Target, a bacterial PemK-like family protein: MMSEPYPTFSLVRVPFPFTDRTTMKRRPALVVSAPHFQSNSGHLVLAMVTSATKSSWPLDWSIQELEGTGLPKPCMVRLKLFSLDERLILNGLGALAKSDRIGVAECLRQLLPLQ

Starting design, a 76-residue minibinder: SSEERERLLEELYRFLRREFGKYAGFFAALLRSGDPEERRNFQRKLREFARRMEDRREARRLRRIMRELFPDWTDE

Structure prediction before any mutation:
């Protein structure tokens, strides 16, 4: 049971939205927001996590180290960012290894050209 | 009764729509037929939400709906 916000670069499981009342699809997502943003707003900003595929997107990051992530197979981080109410997080999965955090951080810096 | 159960399910769904928007259907399905641990985790979140609601009448209404619909619900 978590009593604290999710650290940046945690992996979480989230629901996939449908209009019907019978579909229960779930997917992994990567927390890219700061913990204090969650604490102050009750929301997170997440990046899409998808299994390795042939489709291409700019700034995809292939996760190099699966140990500790809770992911069952090779995945990539895709910078299709979305926000989510913290109450909708289903559970934690793990966190990115250091090398992958560095890689994703570089991709984010290119997406969001901050000072 | 069956009619009252359906009315309560519709009330619950309207609440979930107001609170969770496009994710309401997922949680309605989860509460009815989801994995027991996931159901209990979400019920715990609903208890916390009811505890923090400013509208006490709405909070009591949510608790009543959950008690009537789900035998495993506790107000604590």
């Amino acid at each position: 049971m978590m009593s604290e916000p999710y650290p940046t670069f945690s992996l979480v499981r989230v629901p996939f939205p449908f209009t019907d009342r019978t579909t229960m699809k779930r997917r992994p997502a990567l927390v890219v927001s700061a913990p204090h943003f969650q604490s102050n707003s009750g929301h997170l900003v997440l990046a899409m996590v998808t299994s390795a595929t042939k489709s291409s997107w700019p700034l995809d990051w292939s996760i190099q180290e699966l140990e500790g992530t809770g992911l069952p197979k090779p995945c990539m981080v895709r910078l299709k960012l979305f926000s989510l109410d913290e109450r909708l997080i289903l559970n934690g999965l793990g966190a990115l290894a250091k090398s992958d955090r560095i890689g994703v951080a570089e991709c984010l810096r290119q997406l969001l050209p901050l000072q | 009764s069956s009619e009252e159960r359906e009315r309560l399910l519709e009330e619950l769904y309207r609440f979930l729509r107001r609170e969770f928007g496009k994710y309401a259907g997922f949680f309605a399905a989860l509460l009815r037929s989801g994995d027991p641990e996931e159901r209990r985790n979400f019920q715990r979140k609903l208890r916390e939400f009811a505890r923090r609601m400013e509208d006490r009448r709405e909070a009591r209404r949510l608790r009543r709906i959950m008690r009537e619909l789900f035998p495993d619900w506790t107000d604590e």

The site combines nonpolar target residues (P15, L84 and L90 in strands, L88 in a helix, P17 and M24 in loops) with the arginines R21, R26 and R87. The binder meets it with three helices, the second lying across most of the nonpolar surface. All structures and changes in binding described here are computational predictions, not experimental observations. Each candidate is built from and compared with the baseline, the best design up to that point.

Candidate 1 makes two changes in helix 1, E10L and E19D, where the glutamates form salt bridges with target R21 and R87, respectively. Predicted binding is weaker. The variant cannot be placed reliably on the target. Removing one carboxylate and shortening the reach of the other may compromise either bridge.

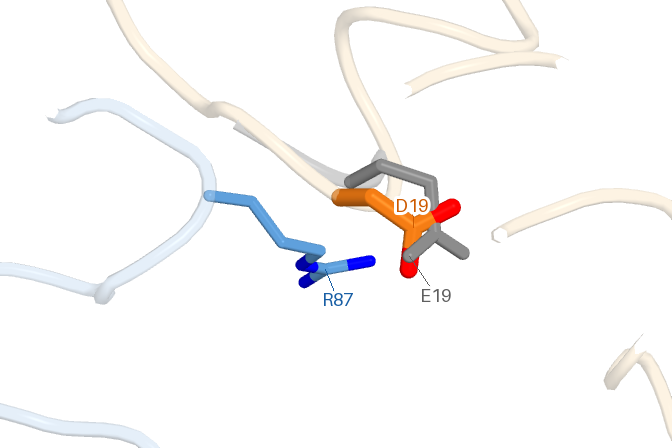
E19D near target R87, overlaid on the baseline pose, with the old side chain gray, the new one orange and target residues blue. Each close-up shows one of several predicted models, with close polar atoms joined by dashes; some don't hold up in repeat predictions, and the text doesn't count them.

Candidate 2 carries E38A and N41A in helix 3. E38 pairs with target R26, while N41 has no persistent partner. Predicted affinity decreases sharply, and no dependable pose emerges. Loss of the salt bridge is the likelier cause, although the changes are not tested separately.

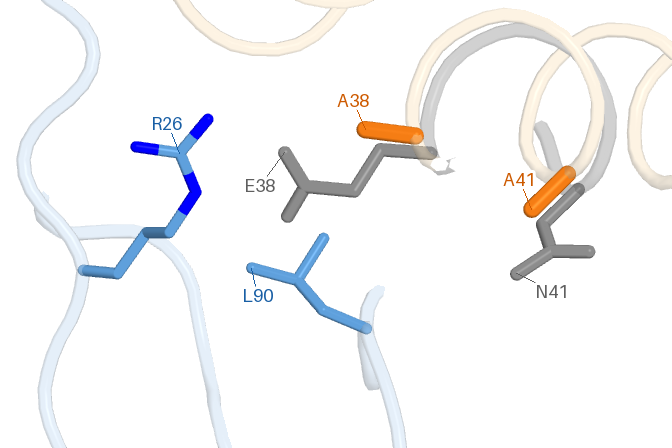
E38A and N41A, overlaid on the baseline pose, with target R26 and L90.

Candidate 3, K22F, replaces a loop lysine that rests against target P17. The modelled interaction gets weaker. The binding geometry is uncertain, but a rigid ring may fit this spot less easily than a flexible chain.

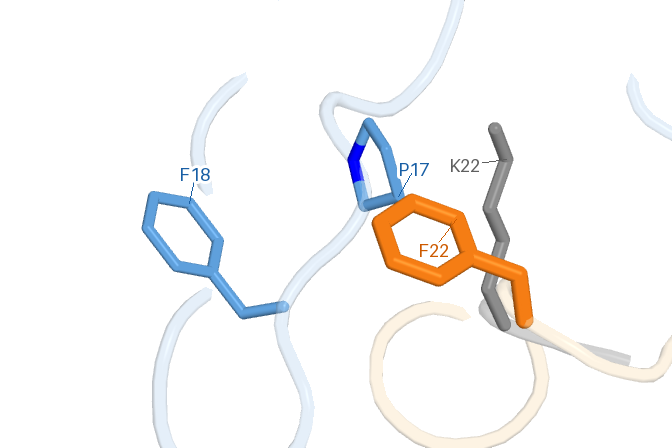
K22F, overlaid on the baseline pose, with target P17 and F18.

Candidate 4 combines A29V and E38D. A29, in helix 2, lies against target T22 and M24, and E38 bridges to target R26. Predicted binding is much weaker, with no reliable placement. Aspartate keeps the charge but may lack the reach of glutamate, and the branched valine could also contribute.

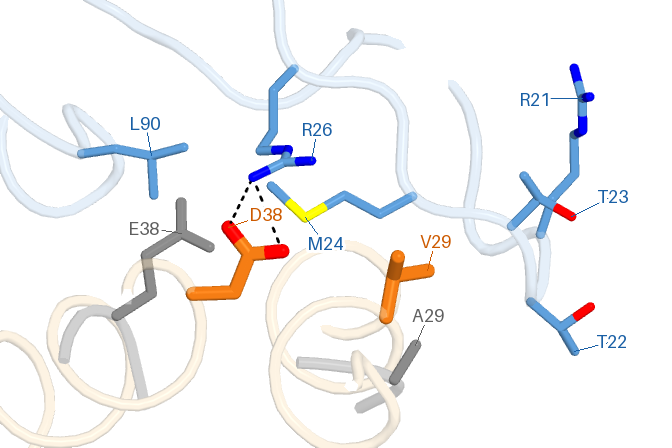
A29V and E38D with target T22, M24, R26 and nearby residues.

Candidate 5 introduces D35P at a loop position with no stable target contact. Predicted affinity increases, and this becomes the baseline. The proline only grazes target R26, so direct contact explains little. It may instead stiffen the loop leading into helix 3.

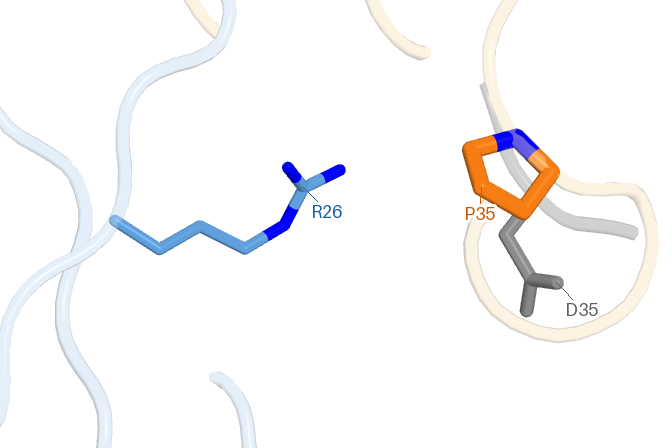
D35P beside target R26.

Candidate 6, G34S, alters the adjacent loop glycine, which lightly brushes target M24. The change is expected to hurt. The resulting pose is too uncertain to interpret, though the turn may need a backbone conformation that glycine adopts more readily than serine.

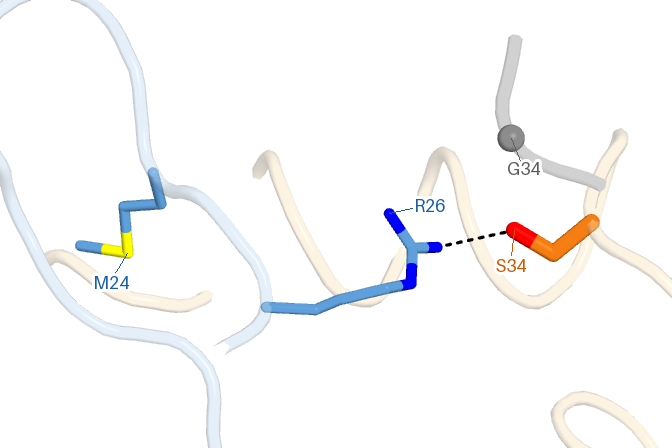
G34S with target M24 and R26.

Candidate 7 makes the single change A29M, at the alanine that meets target T22 and M24. It is inferior by the score and has no well-defined pose. A long side chain may be hard to accommodate while helix 2 sits this close to those residues.

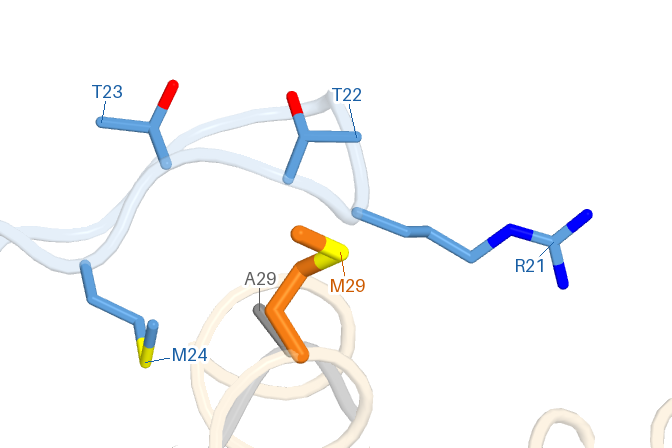
A29M, overlaid on the baseline pose, with target R21 through M24.

Candidate 8, A28V, enlarges a helix 2 alanine that has no consistent contact with the target. Predicted binding is stronger, and the change joins D35P in the baseline. V28 now lies against target R21, suggesting that the added methyl groups supply useful packing.

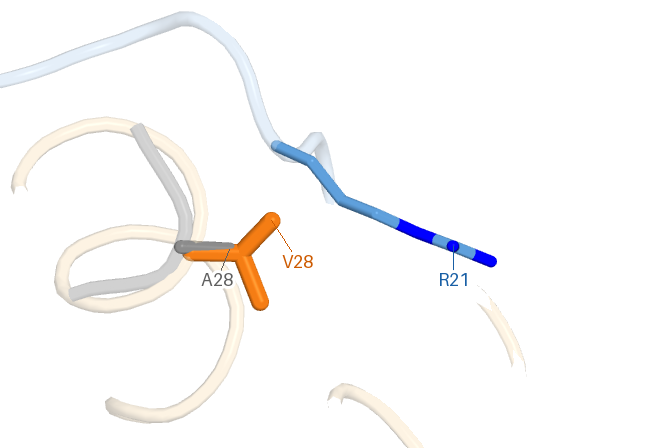
A28V beside target R21.

Candidate 9 pairs K22A with K45Q. K22 touches target P17, while K45, in helix 3, leans on target R87 and hydrogen-bonds to the backbone of R87 and I89. Predicted affinity decreases. A22 has no lasting contact, Q45 stays against R87 without the hydrogen bonds, and binder V28 leaves target R21. Either change could be responsible.

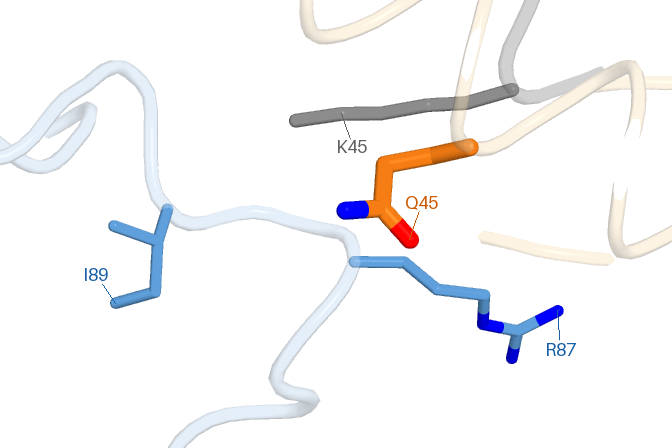
K45Q with target R87 and I89.

Candidate 10 combines Y23V with K45Q. Y23, in helix 2, covers target P15, P17, L84 and L88, and K45 makes the backbone bonds just described. The modelled interaction gets much weaker. V23 reaches only target F18 and L88, the backbone bonds disappear, and binder K22 and V28 lose their packing. The drop exceeds that of candidate 9, which shares K45Q, suggesting that valine is too small to stand in for the aromatic ring.

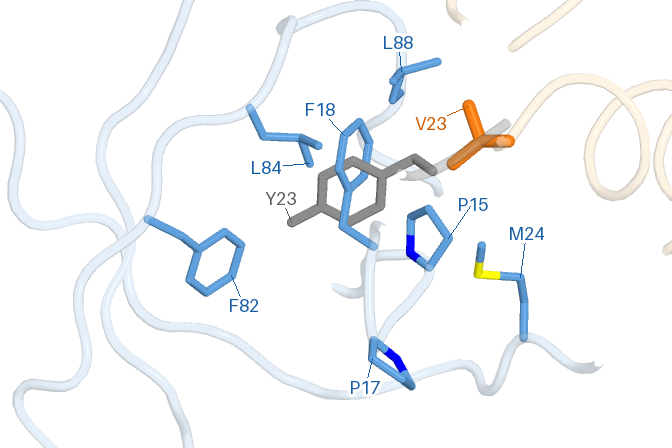
Y23V with target residues including P15, P17, F18, L84 and L88.

Candidate 11 carries A29E and F49T. A29 sits against target T22 and M24, and F49, in helix 3, against target R87. Predicted binding is much stronger, and both changes enter the baseline. The binder shifts on the target, with T49 hydrogen-bonding to R87 and E29 making no steady contact. Binder Y23 gains packing with target M24, and E38 with target R26. Binder E10 and Y13 release target R21, and K22 leaves target P17. The new hydrogen bond and the reseated interface may outweigh these losses, and the shift could explain why a larger residue is now tolerated at position 29. Neither change can be credited alone.

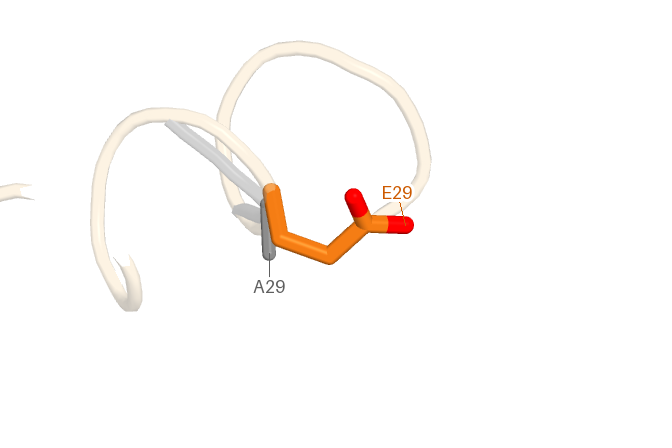
A29E, with the previous binder overlaid on the new pose and no target residue close enough to draw.

Candidate 12, L30V, shortens a helix 2 residue in marginal contact with target R26 and L90. Predicted affinity is essentially unchanged, and the baseline keeps leucine. V30 is similarly peripheral. Binder E38 trades a salt bridge to target R13 for packing with L90, and binder K45 trades its bond to target I89 for one to S3. These exchanges may roughly cancel.

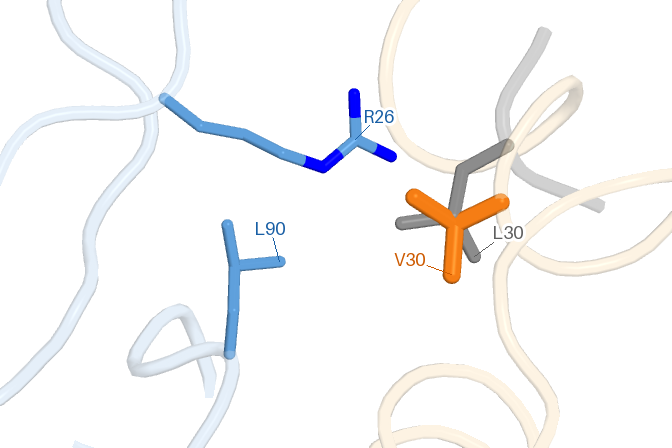
L30V with target R26 and L90.

Candidate 13 combines F26Q with K45Q. F26, in helix 2, nestles among target P15, M24, R26 and L90, and K45 still bonds to the target backbone. Predicted binding is weaker. Q26 retains only M24, and Q45 again lacks the backbone bonds. Binder F27 and L30 move against target M24, while Y23 switches from M24 to P17. This rearrangement apparently cannot offset the combined loss of ring packing and hydrogen bonds.

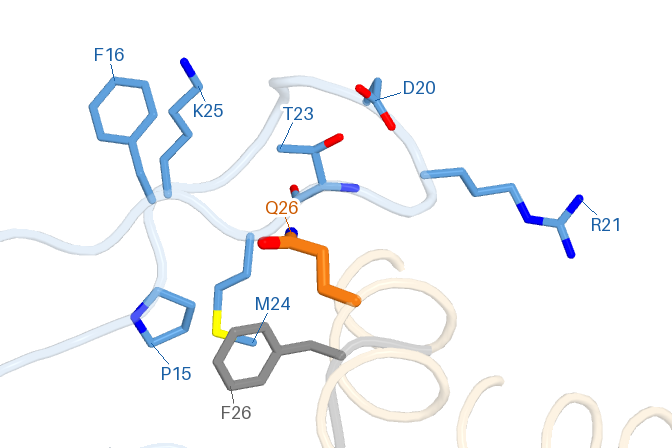
F26Q with target P15, M24 and surrounding residues.

Candidate 14, F20M, replaces a helix 1 ring that contacts target D85, R87 and L88. The modelled interaction gets weaker. Methionine keeps only L88, although binder E38 adds contact with target L90 and K45 bonds to the backbone of target E86. The narrower side chain probably covers this patch less well.

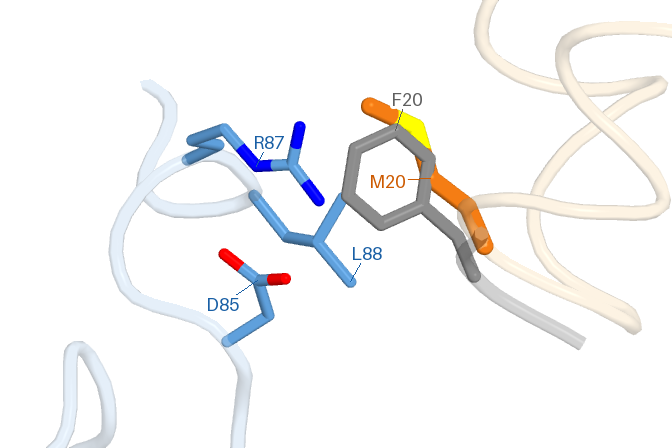
F20M with target D85, R87 and L88.

Candidate 15 introduces E19F and F42P. E19 forms a salt bridge with target R87, and F42, in helix 3, skims target R87 and L88. Predicted affinity decreases greatly, and no trustworthy pose is found. Phenylalanine cannot pair with the arginine's charge, and proline may distort the helix that carries E38 and K45, but their effects cannot be separated.

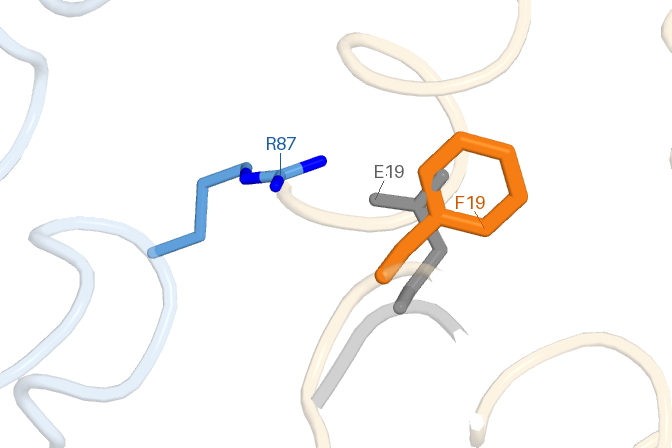
E19F, overlaid on the baseline pose, with target R87.

Candidate 16, F20S, puts a small polar residue in place of the ring against target D85, R87 and L88. Predicted binding is much weaker. Serine scarcely reaches L88, and new contacts from binder E38, R44 and K45 do not compensate. The order of phenylalanine, methionine and serine suggests that this position rewards broad nonpolar coverage.

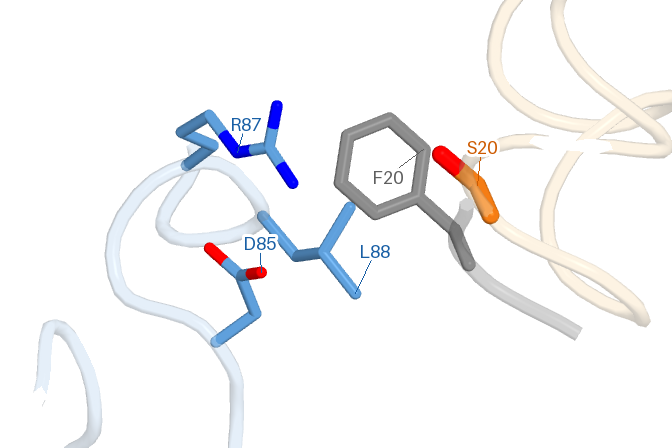
F20S with target D85, R87 and L88.

Candidate 17, L16F, changes a helix 1 residue with no regular target contact. It is about level by the score and is not carried forward. F16 also stays off the target, which probably explains the tolerance. Elsewhere, binder E38 and E48 gain contact with target L90 and M2, respectively, while F20 loses target D85.

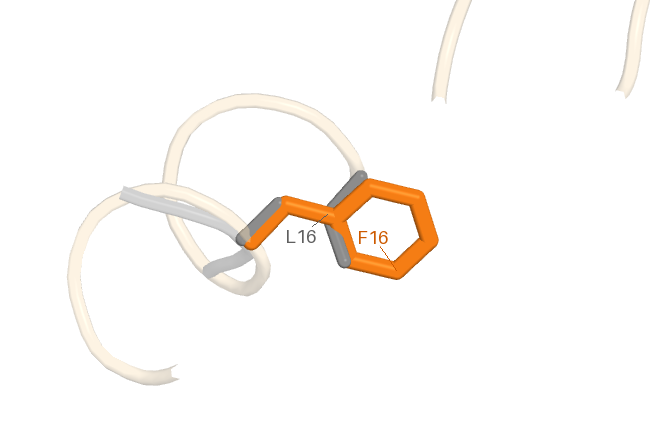
L16F, with no target residue close enough to draw.

The best design is candidate 11, which carries A28V, A29E, D35P and F49T. Its predicted binding is much stronger than that of the starting design, and its interface is modelled with confidence.

Final design: SSEERERLLEELYRFLRREFGKYAGFFVELLRSGPPEERRNFQRKLRETARRMEDRREARRLRRIMRELFPDWTDE

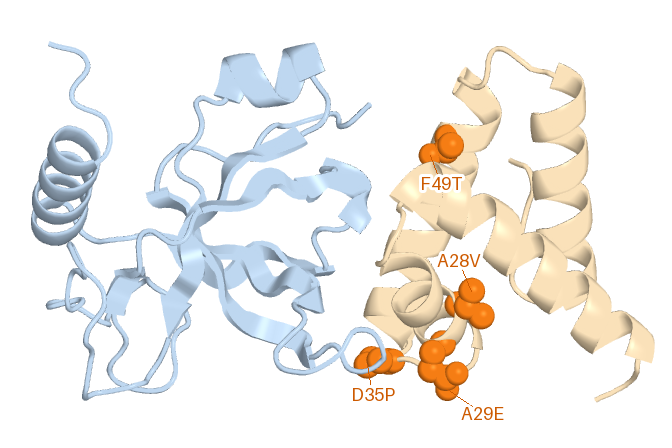
The final complex, with the target pale blue, the binder pale orange and side chains that differ from the start as orange spheres.

Against this target, the predictions favor an aromatic core bordered by polar contacts. Binder F20, Y23, F26 and F27 cover the surface around target P15, M24, L84, L88 and L90. The case for a large ring is clearest at position 20, rests on paired changes at 23 and 26, and comes only from the modelled contacts at 27. Around this core, the favored design has glutamate at 19 for target R87, glutamate at 38 for target R13 and R26, and lysine at 45 for the target backbone at R87 and I89, although these positions are varied only alongside others. The predictions also favor valine at 28, glycine and proline at 34 and 35, and E29 together with a hydrogen-bonding T49. Positions 16 and 30 tolerate the nonpolar replacements tried. The changes to avoid are those that shrink the aromatic core, shorten or neutralize the bridging glutamates, or put glutamine at 45, phenylalanine at 22, methionine at 29 in the original pose or, probably, proline within helix 3.